Substitutions in a nanobody against an actinomycete anti-sigma factor antagonist

The target is an anti-sigma factor antagonist from Actinomycetes: MKQLQQRTTYVQSIPVVSLSGEIDMMSSAPVTSNLAALLDRKPPALVVDLREVRFFGSGGIRTLVETQNTADELGVRFGVVSDSRIVLRPLQMTAVDQLLLIFGSVDNAVTALANTR

The starting binder is a nanobody (VHH) of 121 residues: EVQLVESGGGLVQPGGSLTLSCAASGFTFSAQSMAWYRQAPGKKRELVAGIGVADLTRYADSVKGRFTISRDNAKNSVYLQMNSLRAEDTAVYYCAASRTTSFRPSFMNYWGQGTLVTVSS

Numbering runs sequentially along each chain and follows no antibody scheme. The site takes in two stretches of the target. In one, loop residues Asp83 and Ser84 lead into a helix carrying Arg85 and Leu88. In the other, a loop containing Leu101, Ile102, Phe103 and Gly104 leads toward Asn108 in another helix. The nanobody's CDR2 (Val53 to Leu56) lies mainly against the first stretch, its CDR3 runs along the second, and its CDR1 reaches target Asn108.

Nothing here is measured in a lab: the structures and the outcomes are all computed predictions. Each mutant is built on the running best and compared with it, beginning with the starting design.

1. The first mutant has isoleucine in place of Val53 and glycine in place of Ala54, both in CDR2. The valine rests against target Asp83 and Gly104, while the alanine touches target Ser84 and Arg85 and hydrogen bonds to Arg85 through its backbone. The pair scores far below the running best. The mutant has no reliable placement on the target, so its contacts cannot be read. Extra bulk at 53 or a looser backbone at 54 could be responsible, and this mutant cannot separate them.

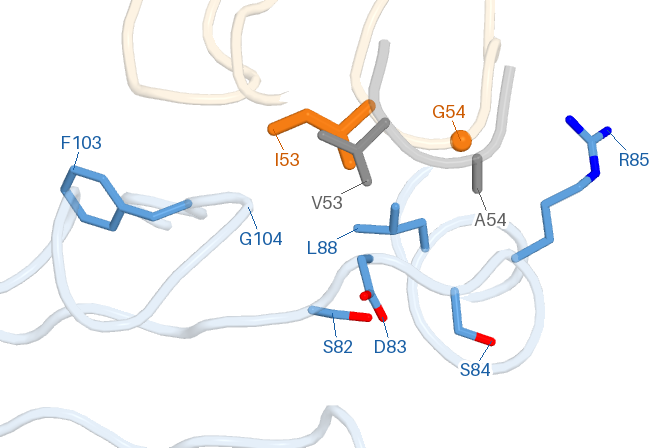
Isoleucine in place of Val53 and glycine in place of Ala54, with old side chains in gray, new in orange, and target residues including Asp83, Ser84, Arg85 and Gly104 in blue. Each close-up shows one of several predicted models, with close polar atoms joined by dashes; the discussion ignores those that don't recur across predictions.

2. Asparagine in place of Val53 changes only the residue lying against target Asp83 and Gly104. This also scores far below the running best, and the predicted complex becomes uncertain. Valine is compact and nonpolar, whereas an amide needs hydrogen bond partners to repay the water it loses on burial. Plausibly it finds none in a suitable position here.

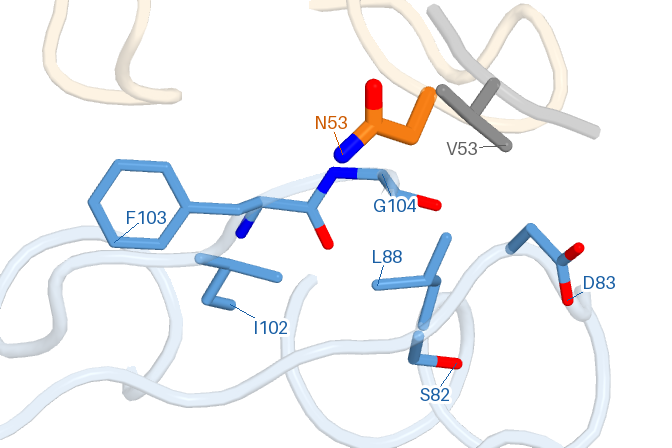
Asparagine in place of Val53, shown with target Asp83, Leu88, Phe103 and Gly104.

3. In CDR1, arginine goes in place of Gln32, which only grazes target Asn108. The result is far below the running best, with no dependable binding geometry. Losing so faint a contact hardly explains the drop. The incoming residue is the likelier cause, since a long, positively charged side chain may disturb the nanobody's own loops or their approach to the target.

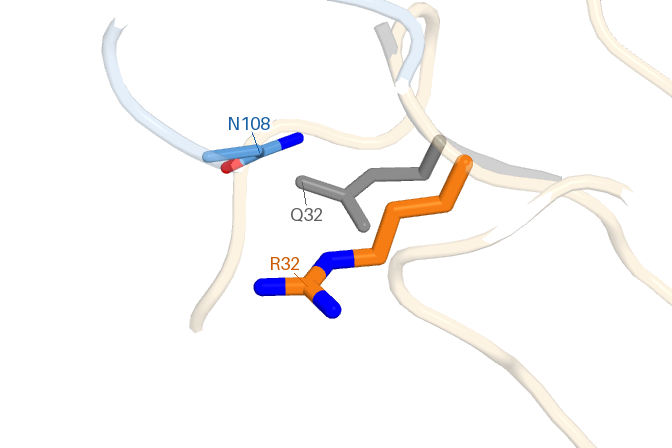
Arginine in place of Gln32, beside target Asn108.

4. Threonine in place of Val53 keeps the branched shape that meets target Asp83 and Gly104, but exchanges a methyl for a hydroxyl. The mutant scores far below the running best, and the prediction settles on no clear complex. Because the two residues are so close in size, the comparison suggests that nonpolar character matters here in its own right.

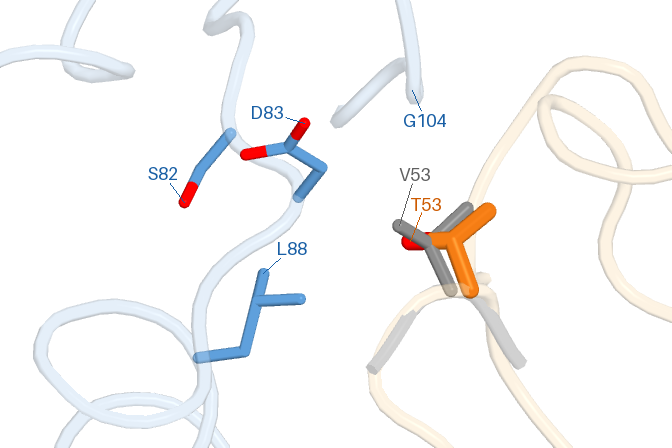
Threonine in place of Val53, among target Ser82, Asp83, Leu88 and Gly104.

5. This mutant combines asparagine in place of Val53 with proline in place of Ala54. Between them, the original residues cover target Asp83, Ser84, Arg85 and Gly104. It lands far below the running best and cannot be positioned with confidence. Proline restricts the backbone and lacks an amide hydrogen, which could matter where the main chain bonds to target Arg85. The asparagine is very costly alone, however, so proline's share is unknown.

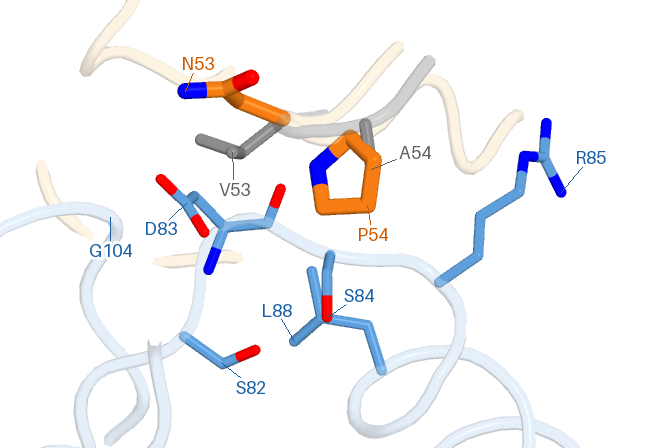
Asparagine in place of Val53 and proline in place of Ala54, laid onto the earlier design's pose near target Asp83, Ser84, Arg85 and Gly104.

6. Glutamate in place of Arg58 reverses the charge of a CDR2 residue that has no consistent target contact in the starting design. The mutant scores about level with the running best and is not carried forward. The glutamate finds no lasting partner either, which probably explains why such a large chemical change makes so little difference in this background.

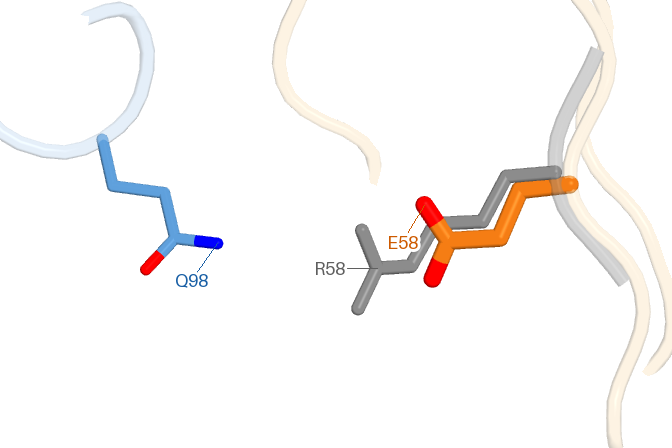
Glutamate in place of Arg58, with target Gln98.

7. With lysine in place of Val53, a long, positively charged side chain takes the spot against target Asp83 and Gly104. It scores far below the running best. No trustworthy complex emerges, so there is no evidence of a salt bridge to Asp83. A nearby acid does not guarantee that a base will fit, and this spot seems to call for compact, nonpolar packing.

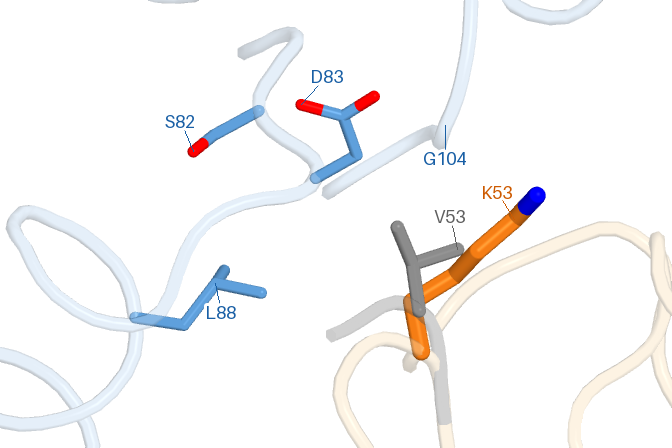
Lysine in place of Val53, shown with target Ser82, Asp83, Leu88 and Gly104.

8. In CDR3, valine in place of Phe107 shrinks the residue that leans on target Leu101. This one scores below the running best, and its placement is uncertain. Both side chains are hydrophobic, so reach and surface area are the likely issue: valine may be too short to meet the leucine as the ring does.

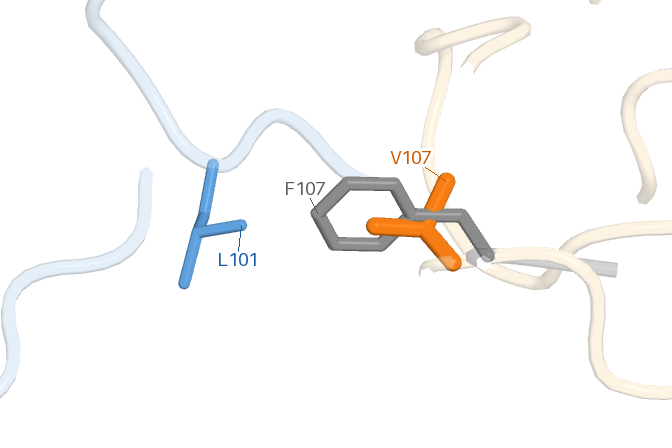
Valine in place of Phe107, next to target Leu101.

9. Alanine in place of Arg99 trims a CDR3 side chain that lies against target Asn108. The mutant scores about the same as the running best, which keeps its arginine. Alanine still touches Asn108, suggesting that this contact needs neither the length nor the charge of arginine.

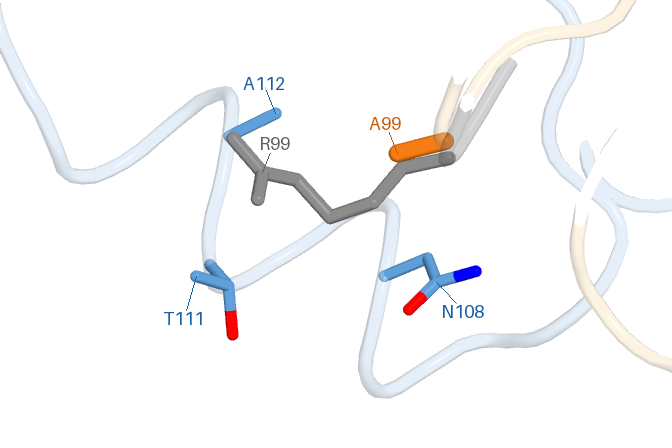
Alanine in place of Arg99, with target Asn108, Thr111 and Ala112.

10. Serine in place of Val53 puts a smaller, polar residue at the contact with target Asp83 and Gly104. It comes out far below the running best, without a well-defined bound arrangement. Serine is unlikely to be too bulky, so lost nonpolar packing is the simpler reading, and one that also fits asparagine, threonine and lysine.

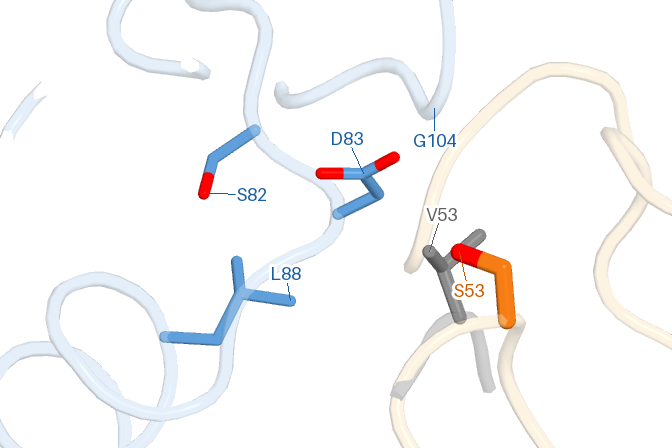
Serine in place of Val53, among target Ser82, Asp83, Leu88 and Gly104.

11. Next comes tyrosine in place of Ala54, the residue that nestles against target Ser84 and Arg85 and bonds to the latter through its backbone. The mutant scores far below the running best. Its contacts cannot be assigned reliably. With the main chain so close to the target, there is probably too little room for an aromatic ring.

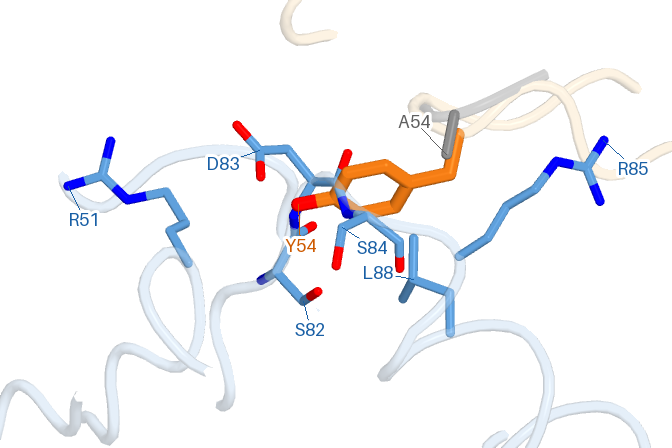
Tyrosine in place of Ala54, laid onto the earlier design's pose with target residues including Asp83, Ser84, Arg85 and Leu88.

12. Two loops change together, with glycine in place of Asp55 and serine in place of Thr101. The backbone of Asp55 hydrogen bonds to target Arg85, while Thr101 sits against target Ile102 and shares a main-chain hydrogen bond with it. The combination scores below the running best and yields no convincing complex. Both new residues could in principle keep those bonds, so added flexibility or lost side-chain packing may be the cost. Neither substitution can be singled out.

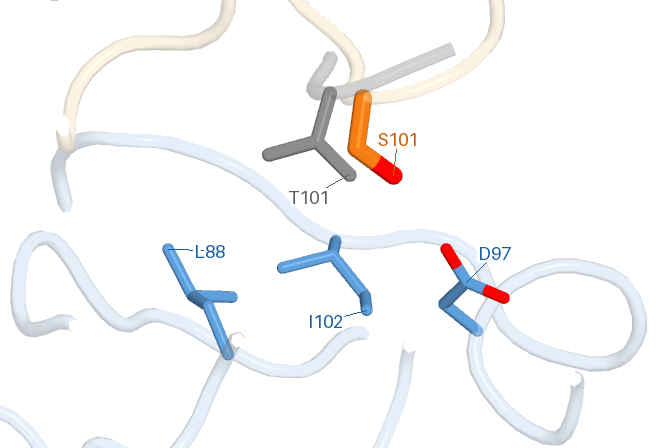
Serine in place of Thr101, shown with target Leu88, Asp97 and Ile102.

13. Arginine in place of Ala54 is paired with leucine in place of Thr101, enlarging the residues that meet target Ser84 and Arg85 on one side and target Ile102 on the other. The pair falls far below the running best, and the binding geometry is unresolved. Crowding at 54 would agree with the tyrosine result, although the leucine may contribute as well.

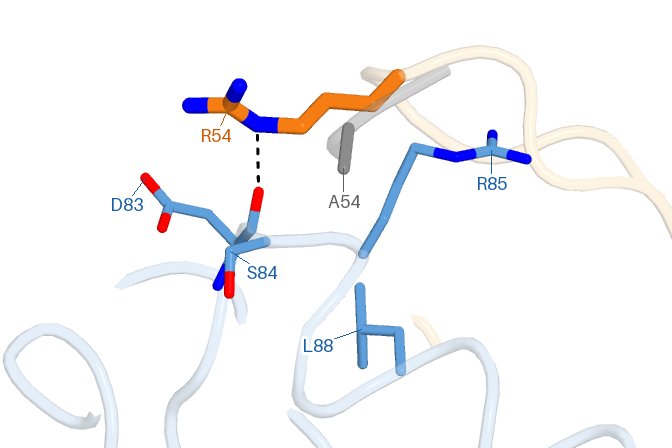
Arginine in place of Ala54, near target Asp83, Ser84, Arg85 and Leu88.

14. Serine in place of Ala31 adds a hydroxyl to a CDR1 residue whose backbone hydrogen bonds to target Asn108. The mutant scores below the running best and has no secure position on the target. The contacts do not explain this, since serine offers the same backbone groups as alanine.

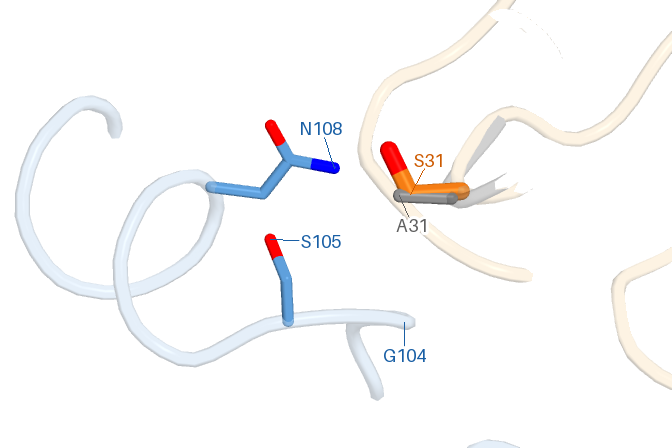
Serine in place of Ala31, with target Gly104, Ser105 and Asn108.

15. This mutant has aspartate in place of Ala31 and isoleucine in place of Ser102. Ala31 makes the backbone bond to target Asn108, and Ser102, in CDR3, has no regular partner on the target. It scores above the running best, and both substitutions are carried forward. Asp31 keeps the backbone bond and adds hydrogen bonds to target Ser105 and Asn108, while the nanobody's new Ile102 brushes target Asp97, Leu100 and Leu101. A carboxylate is a good acceptor for hydroxyl and amide donors and reaches farther than serine, which may explain the contrast with mutant 14. Still, the gain belongs to the pair, as neither substitution is tested alone.

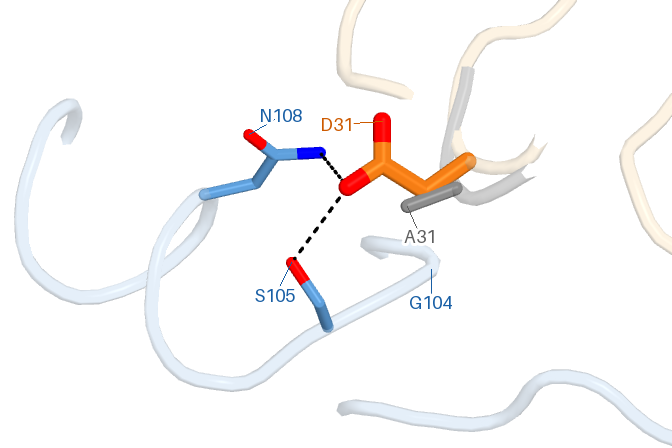
Aspartate in place of Ala31, with target Gly104, Ser105 and Asn108.

16. On the new running best, glycine in place of Ala54 removes the methyl from the residue that touches target Ser84 and Arg85 and makes a backbone bond to Arg85. The mutant scores far below that design, and no reliable complex is predicted. Glycine probably gives up packing and loosens the loop at once. Taken with the tyrosine result, this points to a narrow size window at 54. It also means that glycine could account for mutant 1, leaving isoleucine at 53 an open question.

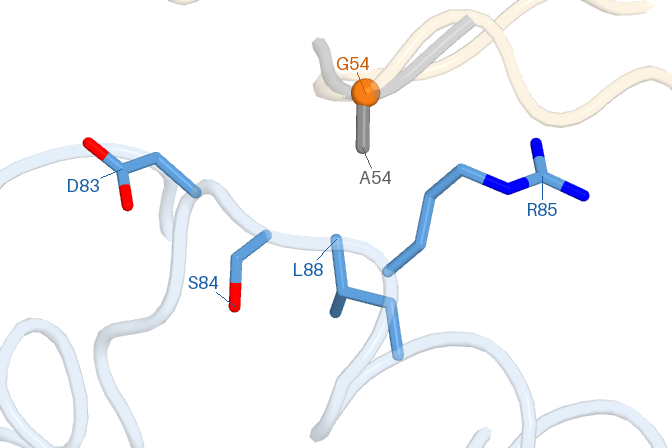
Glycine in place of Ala54, near target Asp83, Ser84, Arg85 and Leu88.

17. Tyrosine in place of Gln32 brings a neutral aromatic ring to a position in only light contact with target Asn108. This scores above the running best and is kept. The tyrosine also just skims Asn108. Elsewhere, nanobody Val53 regains its contact with target Gly104, and Asp31 loses its side-chain bond to target Asn108. These shifts do not clearly explain the gain. The ring may steady the nanobody's loops in a way that flexible, charged arginine does not.

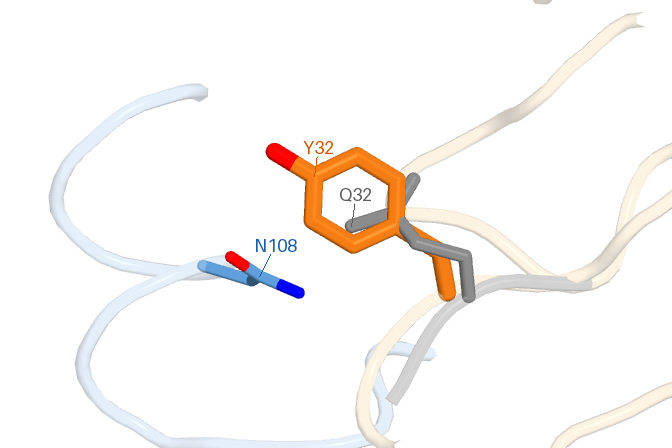
Tyrosine in place of Gln32, beside target Asn108.

18. Alanine in place of Arg99 is now tried in a nanobody carrying Asp31, Tyr32 and Ile102, where the arginine lies against target Phe103 and Asn108. The mutant scores above the running best and takes its place. Ala99 keeps only the Phe103 contact. Nanobody Thr101 gains hydrogen bonds from its side chain to the backbone of target Asp97 and from its own backbone to target Gln98. Meanwhile Asp31 loses its backbone bond to target Asn108, and Val53 loses contact with target Gly104. The smaller residue may let CDR3 settle differently along the target. The same substitution is neutral in mutant 9, so its value appears to depend on the surrounding sequence.

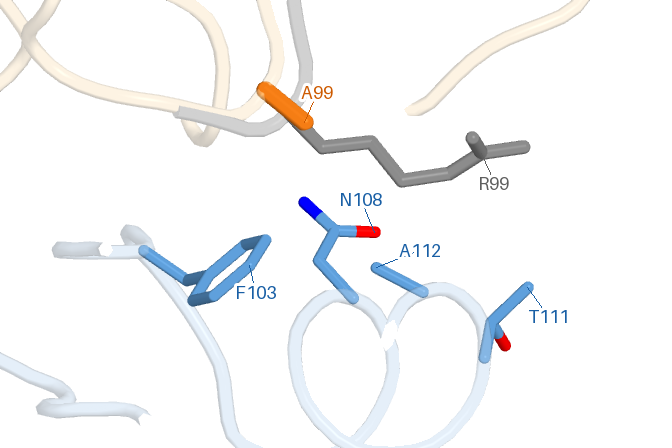
Alanine in place of Arg99, with target Phe103, Asn108, Thr111 and Ala112.

19. Histidine in place of Arg58 changes a residue that, in the running best, now forms a salt bridge with target Asp97. The two designs score about level, and the arginine stays. Histidine gives up the salt bridge but rests against target Gln92 and hydrogen bonds to it, so one interaction may roughly compensate for the other.

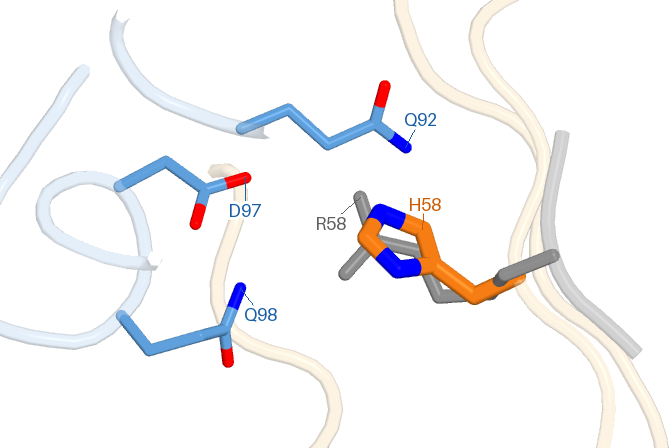
Histidine in place of Arg58, shown with target Gln92, Asp97 and Gln98.

The best design overall is mutant 18: EVQLVESGGGLVQPGGSLTLSCAASGFTFSDYSMAWYRQAPGKKRELVAGIGVADLTRYADSVKGRFTISRDNAKNSVYLQMNSLRAEDTAVYYCAASATTIFRPSFMNYWGQGTLVTVSS

It carries aspartate in place of Ala31, tyrosine in place of Gln32, alanine in place of Arg99 and isoleucine in place of Ser102. It scores far above the starting design, and its interface is predicted with confidence.

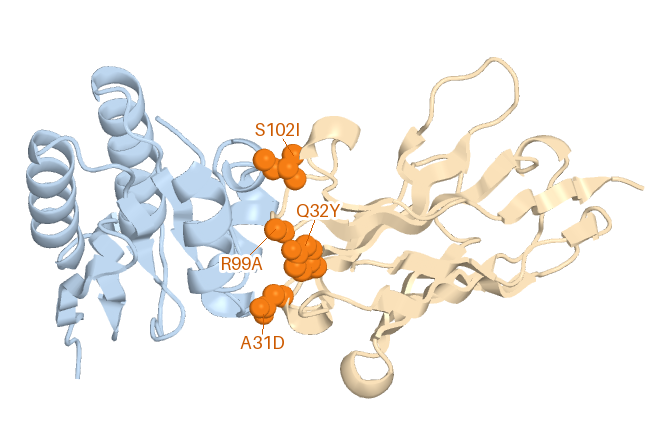
The whole final complex, with the target in pale blue, the nanobody in pale orange, and the side chains that differ from the start as orange spheres.

Against this target, the predictions favor a compact, nonpolar CDR2 tip above all. Keep valine at 53 against target Asp83, and alanine at 54 against target Ser84 and Arg85, with its backbone bond to Arg85. Avoid polar or charged residues at 53, even one shaped like valine, and avoid both glycine and bulky side chains at 54. Nanobody Leu56 covers the target helix at Arg85, Leu88, Arg89 and Gln92, though no mutant tests it. Position 58 is more forgiving, with glutamate and histidine each about equal to arginine where tried.

In CDR3, the predictions favor close contact along the target loop from Leu101 to Phe103. That means a large hydrophobic residue at 107, where phenylalanine outdoes valine against target Leu101, and a small one at 99 once the other substitutions are present. Nanobody Thr100 rests on target Phe103, and Thr101 pairs its backbone with target Ile102 while also bonding to target Asp97 and Gln98.

In CDR1, the favored arrangement has aspartate at 31 hydrogen bonding to target Ser105, a choice supported only together with isoleucine at nanobody position 102. Tyrosine is preferred at 32, although it makes little direct contact. Serine at 31 and especially arginine at 32 are predicted to weaken binding.